# Swaps in a nanobody against a 14-3-3 protein

The site on this 14-3-3 domain-containing protein posed a problem of mixed chemistry. Its mostly helical surface set aliphatic and aromatic side chains beside acids and amides, and a binder had to cover greasy groups without stranding polar ones away from water.

Target: MEKTKTELRDNCNDVLSLLEKFFIPNASQEESKVFYLKMKGDYYCYLTEVTAGDDKKGIMDQSQQAYQEAFEISKKEMQPTYPIRLGLALNFSVFY

Starting nanobody: QVQLQESGGGLVQAGGSLRLSCAASGNISSDTAMGWYRQAPGKERELVASIYPGDLPYYADSVKGRFTISRDNAKNTVYLQMNSLKPEDTAVYYCAAASSSRALLMPLHPERVDYWGQGTQVTVSS

Folding the sequences together gives this model.
Amino acid sequence: MEKTKTELRDNCNDVLSLLEKFFIPNASQEESKVFYLKMKGDYYCYLTEVTAGDDKKGIMDQSQQAYQEAFEISKKEMQPTYPIRLGLALNFSVFY
Amino acid sequence: QVQLQESGGGLVQAGGSLRLSCAASGNISSDTAMGWYRQAPGKERELVASIYPGDLPYYADSVKGRFTISRDNAKNTVYLQMNSLKPEDTAVYYCAAASSSRALLMPLHPERVDYWGQGTQVTVSS
């Protein structure tokens, strides 16, 4: 049986809350911070898939902001060939 | 399929120390969360400590400062160093793992854990 939109939305919101309240503030290494910011972008994207019409724009903006922050840190702290940096570049392209 | 094998449990006097190990076999990635839950008789299974990508540890308030979780990613093994043990730490300790898509749910949603070990008994005598 496929998960309901409510279950998927609740799971996304729980992950996003933990990212904001715990994982991102406590990530001491910049590579870990990039990982968790990418996850934040990803979960906002998943949230748009289960969110109706008019609310999607705000959620997409949140996703783009998270990816942007991760990408800027990755450019300063990581080699261009790191897989997570390449993944960020690909995810970011959806906004351009 | 992941299999988890705990070791290191036993009987120890209050104030003593034990080190639990949990070896994971199968396909496990560096973005897998691993951790320890415990269940005392008549109580619900509760989170003790978990470790997330970037070796970020998370502890229950009841064990902060006494327990340390760590991970050897090359061996797919997580450790729980338990110091200053108290009788109320007596429980079966279960190793747990959650894939990257569910890893960040572990602190709030133990029902979202993907894999459990069989458990190892820790008994702390007065």

All structures and effects on binding were computational judgments, not measurements. Numbering runs sequentially along each chain and follows no antibody scheme. Each mutant was made from the best design so far and compared with it, beginning with a starting nanobody that had no dependable pose on the target.

## G54T and L105Y

With G54T in CDR2 and L105Y in CDR3, predicted engagement with the target faded. Both swaps added bulk and a hydroxyl, but neither parent nor mutant docked reliably, so contacts could not explain the result.

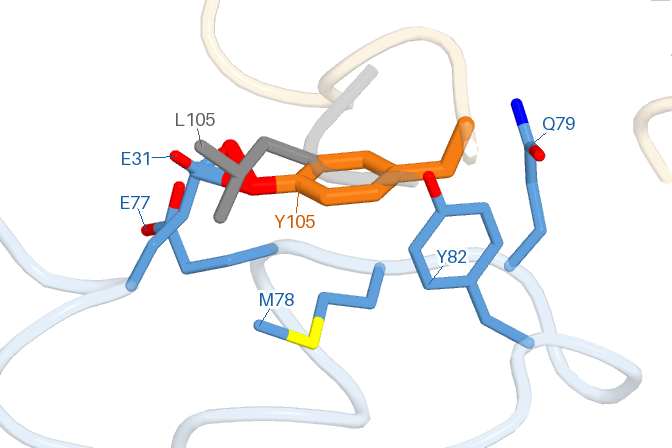
L105Y near target Glu77, Met78 and Tyr82, with the old binder overlaid on the new pose (old side chain gray, new orange, target blue). These views use one predicted model apiece and draw its polar contacts as dashes; the text goes by what most predictions agree on, which may be fewer bonds.

## L105Y

Following L105Y alone, the target was predicted to be bound worse than by the starting design. The aromatic swap was thus unfavorable even without G54T, and the pose remained uncertain.

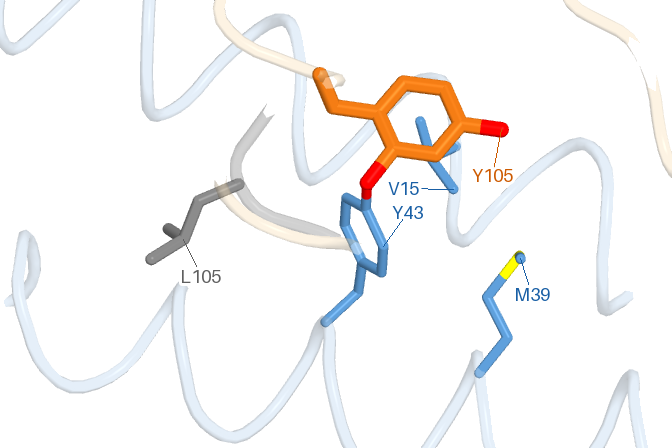
L105Y near target Val15, Met39 and Tyr43, with the old binder overlaid on the new pose.

## L105V

With L105V, computed affinity decreased. Shrinking this leucine was no more help than enlarging it, and there was still no trustworthy interface to show why.

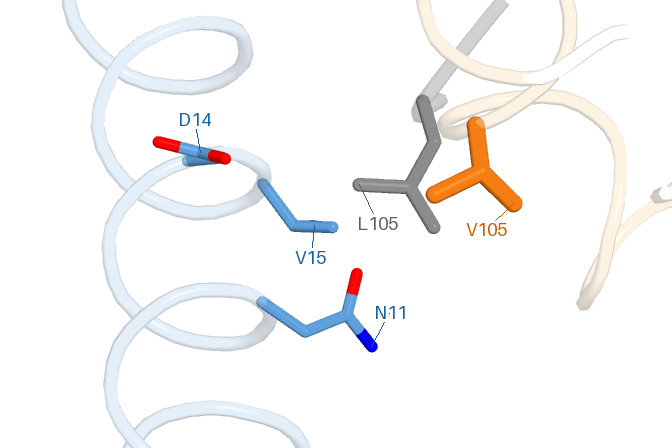
L105V near target Asn11, Asp14 and Val15.

## L105V and L108Y

When L105V was paired with L108Y, also in CDR3, modelled binding got worse. The complex stayed unsettled, leaving the tyrosine's role unclear. The starting sequence remained the best design so far.

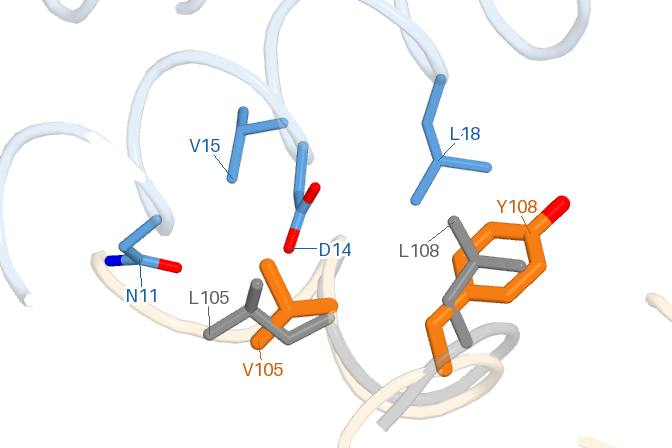
L105V and L108Y near target Asn11, Asp14, Val15 and Leu18.

## Y52F and S100G

Y52F in CDR2 and S100G in CDR3 rendered the nanobody a far stronger predicted binder. A credible pose emerged, with its Phe52 against target Phe22 and Phe23, while Gly100 made no consistent contact. Losing a hydroxyl may have suited that aromatic patch, and glycine may have let CDR3 bend differently, but the effects could not be separated. Both swaps were carried forward.

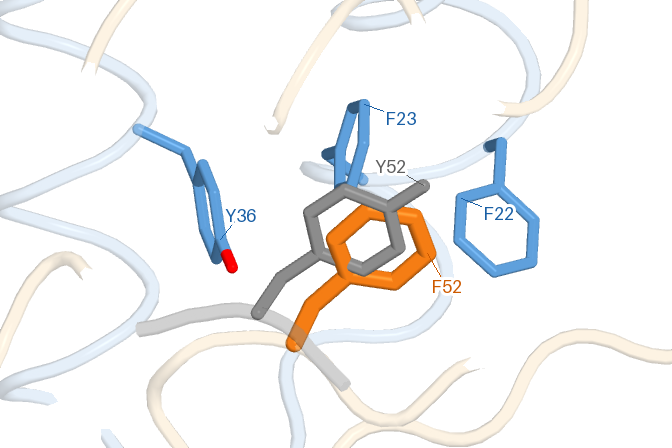
Y52F near target Phe22, Phe23 and Tyr36.

## L108V and H109R

The CDR3 swaps L108V and H109R raised predicted affinity. The binder's His109 had hydrogen-bonded to target Asp14, whereas Arg109 formed a salt bridge with it and a hydrogen bond to Asn11, as suits a long, positively charged side chain. The shorter Val108 stayed against Asp14 but gave up Leu18.

Elsewhere, binder Leu104 gained target Leu19 and Met39, and the Ser101 backbone hydrogen-bonded to target Tyr43, although Phe52 left target Phe22. The pair was kept, with neither swap tested alone.

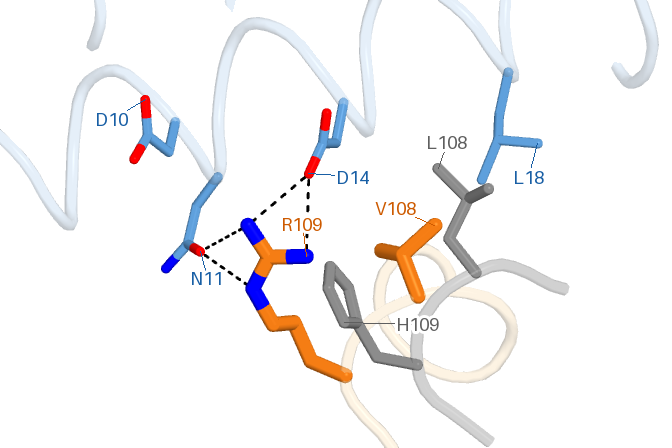
H109R and L108V near target Asp10, Asn11, Asp14 and Leu18.

## Y58K and P107T

Predicted engagement faded sharply in the Y58K and P107T mutant. In CDR2, Lys58 still lay against target Phe22, but without tyrosine's ring. In CDR3, Thr107 only grazed target Leu18, which proline had packed against. Putting polar groups beside these greasy residues was a plausible cause.

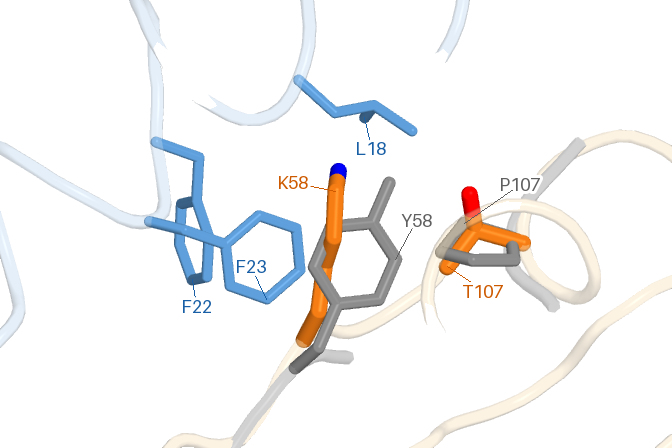
Y58K and P107T near target Leu18, Phe22 and Phe23.

## Y58P

Following Y58P, the target was expected to be bound far worse than by the best design so far. The binder's Tyr58 had rested on target Phe22, and the mutant could not be placed reliably. Proline removed the aromatic ring and may also have distorted the backbone.

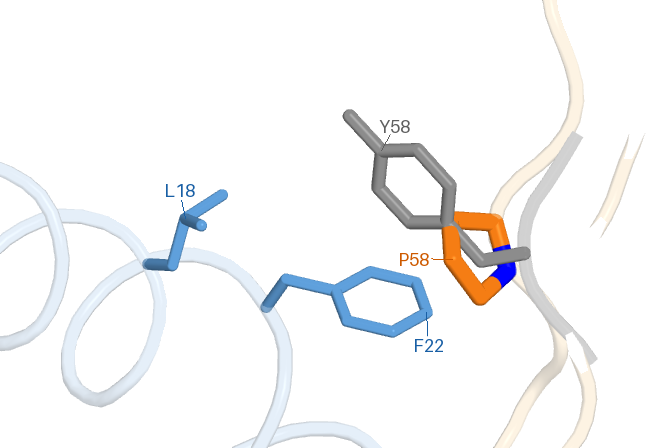
Y58P near target Leu18 and Phe22.

## L104I and R109S

With L104I and R109S in CDR3, computed affinity decreased greatly. Ile104 retained leucine's contacts with target Val15, Leu19, Phe23 and Met39 but missed Tyr36. Ser109, short and uncharged, lost arginine's bonds to target Asn11 and Asp14, and the Ser101 backbone let go of target Tyr43. Either swap could have been responsible.

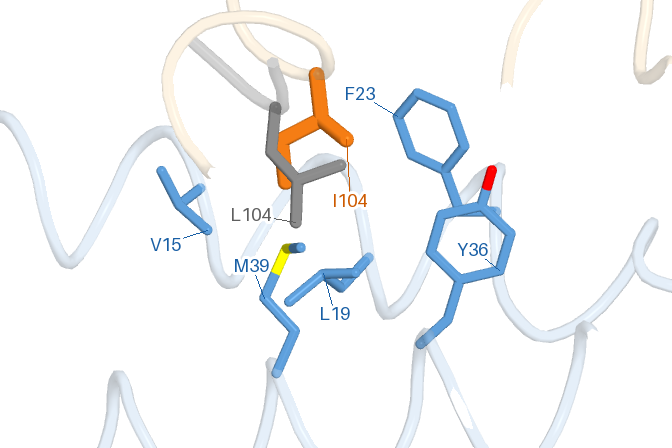
L104I near target Val15, Leu19, Phe23, Tyr36 and Met39.

## G54N and Y58L

When it came to G54N and Y58L in CDR2, modelled binding got much worse. Gly54 had only brushed target Gln29 and Ser32, while Tyr58 had packed on target Phe22. The mutant had no dependable pose, perhaps because asparagine crowded the loop or leucine was a poor substitute for the ring.

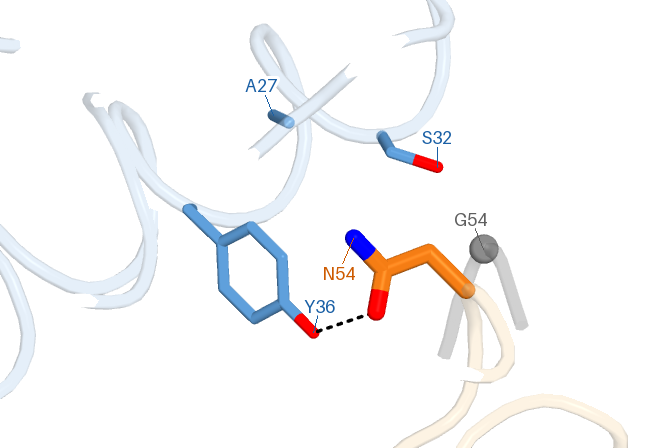
G54N near target Ala27, Ser32 and Tyr36.

## P107I

P107I rendered the nanobody a stronger predicted binder. Ile107 kept proline's contact with target Leu18 and also reached Phe23, suggesting that a larger hydrocarbon filled this patch better. Binder Arg112 gained a salt bridge with target Glu7, while Leu56 came away from target Phe22 and Phe23. This mutant became the best design so far.

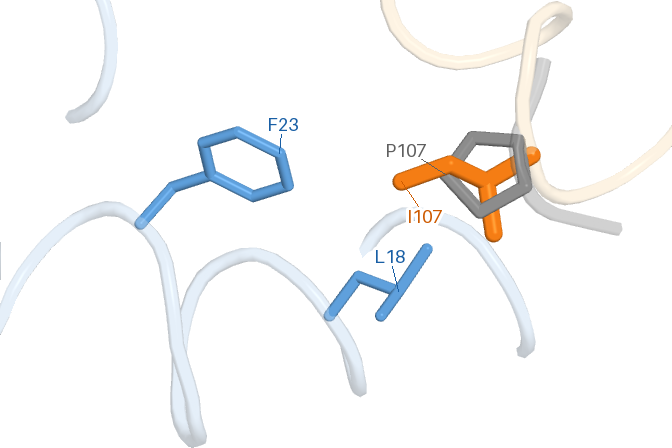
P107I near target Leu18 and Phe23.

## F52L and V108R

F52L and V108R together greatly lowered predicted affinity. In the parent, Phe52 lay against target Phe23, and Val108 against target Asp14, Val15 and Leu18. The mutant gave no reliable pose. Losing the ring or bringing a charge to a partly greasy spot might each have contributed.

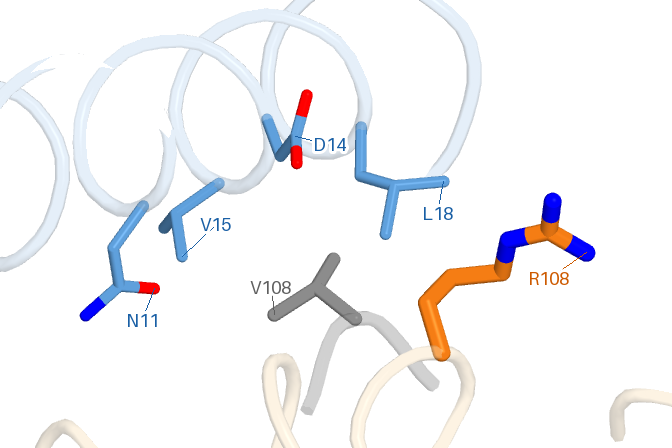
V108R near target Asn11, Asp14, Val15 and Leu18.

## P53K and G100I

The P53K and G100I mutant's computed engagement faded markedly. In CDR2, Pro53 had packed on target Phe35 and hydrogen-bonded through its backbone to Tyr36. Lys53 lost that bond and only skimmed target Glu31 and Phe35. Ile100 packed on target Phe35 and Met39, which glycine had hardly touched, but the added contact did not rescue the pair.

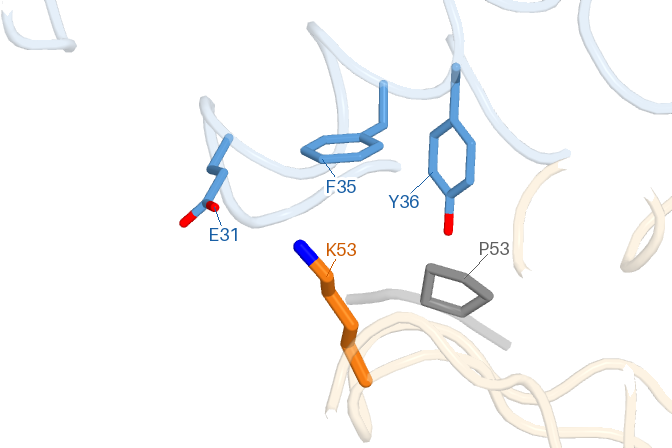
P53K near target Glu31, Phe35 and Tyr36.

## F52Y and L56F

Following F52Y and L56F in CDR2, the target was predicted to be bound far less well. Tyr52 still met target Phe23, now with a hydroxyl to accommodate. Phe56 kept target Asn26 but exchanged leucine's contacts with Ala27 and Tyr36 for Phe22 and Phe23. More aromatic contact did not amount to a better fit.

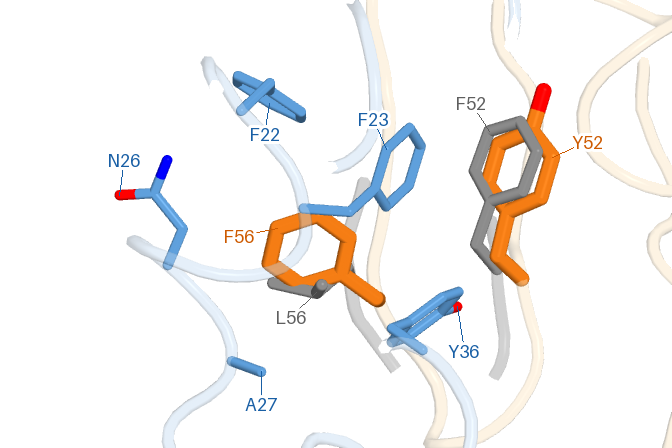
L56F and F52Y near target Phe22, Phe23, Asn26, Ala27 and Tyr36.

## P53F and R109S

With P53F and R109S, expected affinity decreased steeply. Phe53 preserved the backbone bond to target Tyr36 and spread across Glu31, Ser32 and Phe35. However, Ser109 could not replace arginine's salt bridge with target Asp14, and binder Arg112 lost target Glu7. The missing charge pairs offered a likely, though not isolated, explanation.

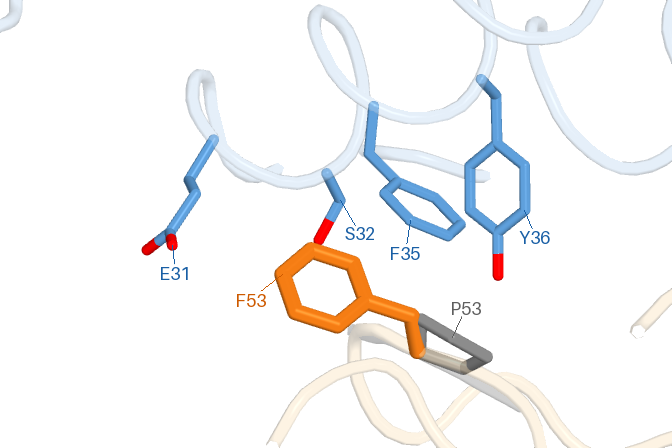
P53F near target Glu31, Ser32, Phe35 and Tyr36.

## S101V

As for S101V in CDR3, modelled binding got worse. Val101 packed on target Val15, Met39 and Tyr43, but the backbone hydrogen bond to Tyr43 disappeared. Binder Leu104 also lost target Val15, and Arg112 lost target Glu7. The branched side chain may have nudged the loop out of place.

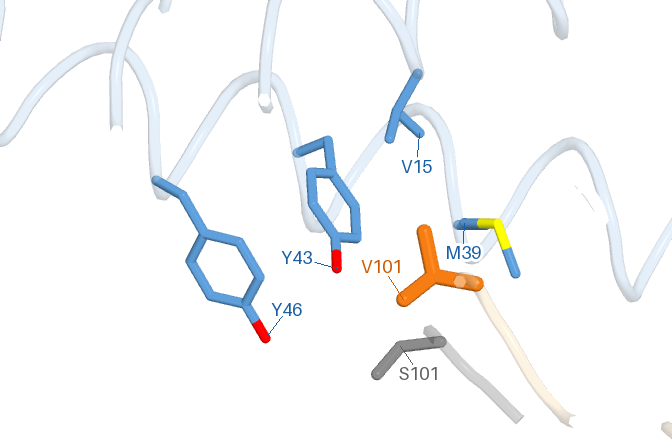
S101V near target Val15, Met39, Tyr43 and Tyr46.

## P53F and V108F

P53F with V108F rendered the nanobody a much weaker predicted binder. Phe53 again covered target Glu31, Ser32 and Phe35. Phe108 kept target Asp14 and Leu18 but lost Val15, while binder Arg109 left target Asn11 and Arg112 left target Glu7. One or both rings may have been too bulky.

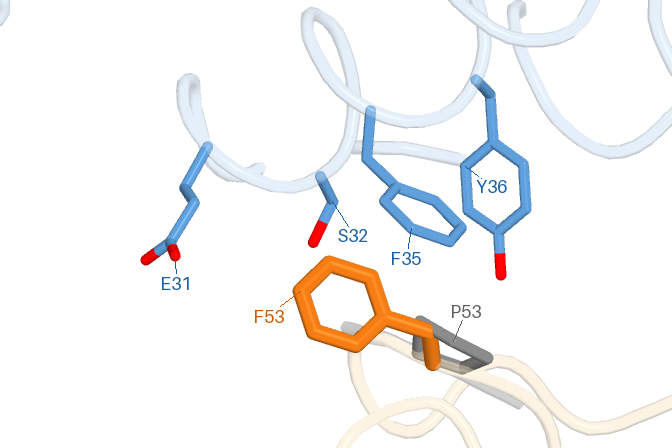
P53F near target Glu31, Ser32, Phe35 and Tyr36.

## P53W and L56M

P53W and L56M lowered computed affinity substantially. Trp53 kept proline's contacts and added target Glu31 and Ser32, including a backbone hydrogen bond to the latter. Met56 added target Phe22 and Phe23 to leucine's partners. These gains did not explain the outcome, though losing proline's rigidity might have mattered.

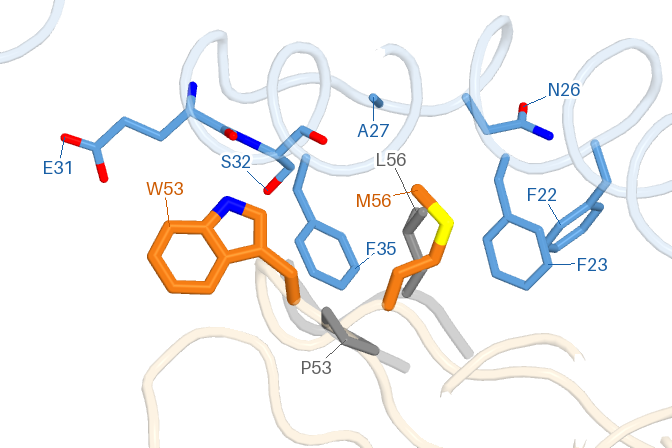
L56M and P53W near target Phe22, Phe23, Asn26, Ala27, Ser32 and Phe35.

## L56K and G100L

Predicted engagement faded sharply with L56K and G100L, and no dependable pose remained. Leu56 had sat against target Asn26, Ala27 and Tyr36, where a charge may have been hard to bury. Leu100 added bulk where glycine had just brushed target Phe35 and Met39.

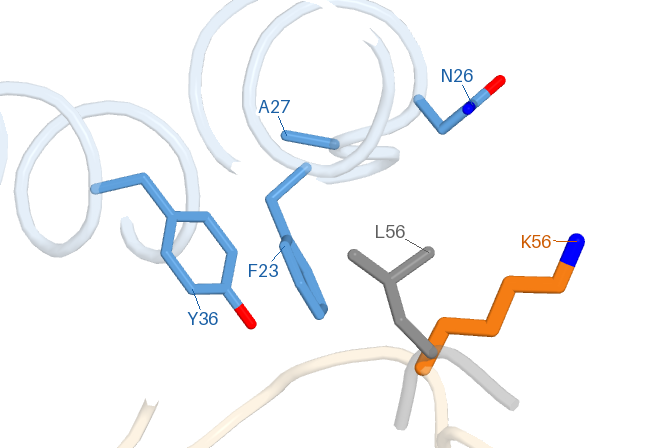
L56K near target Phe23, Asn26, Ala27 and Tyr36.

## What the predictions favored

The best design overall was the P107I mutant, which also carried Y52F, S100G, L108V and H109R. It had a confidently modelled interface and was predicted to bind far better than the start.

Final nanobody: QVQLQESGGGLVQAGGSLRLSCAASGNISSDTAMGWYRQAPGKERELVASIFPGDLPYYADSVKGRFTISRDNAKNTVYLQMNSLKPEDTAVYYCAAASGSRALLMIVRPERVDYWGQGTQVTVSS

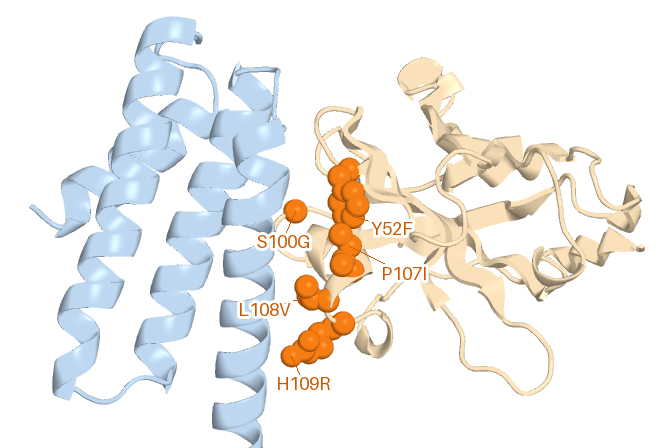
The final complex, with the target pale blue, the binder pale orange and side chains that differ from the start as orange spheres.

The predictions favored aliphatic CDR3 side chains, Leu104, Ile107 and Val108, over the target patch formed by Val15, Leu18, Leu19, Phe23 and Met39. In CDR2 they favored aromatic Phe52 and Tyr58 against target Phe23 and Phe22, with Leu56 beside target Ala27 and Tyr36. Compact Pro53 shared target Phe35 with Asp31 of CDR1.

Positive charge suited the acidic edge, where binder Arg109 and Arg112 paired with target Asp14 and Glu7. Small residues were preferred at binder positions 100 and 101, and the backbones of Ser101 and Pro53 bonded to target Tyr43 and Tyr36.

Most swaps came in pairs, so many individual preferences remained inferences. On that evidence, the predictions argued against polar or charged groups on the greasy patch, removing Tyr58 or Arg109, and adding bulk at binder positions 53, 100, 101 or 108 simply to touch more of the target.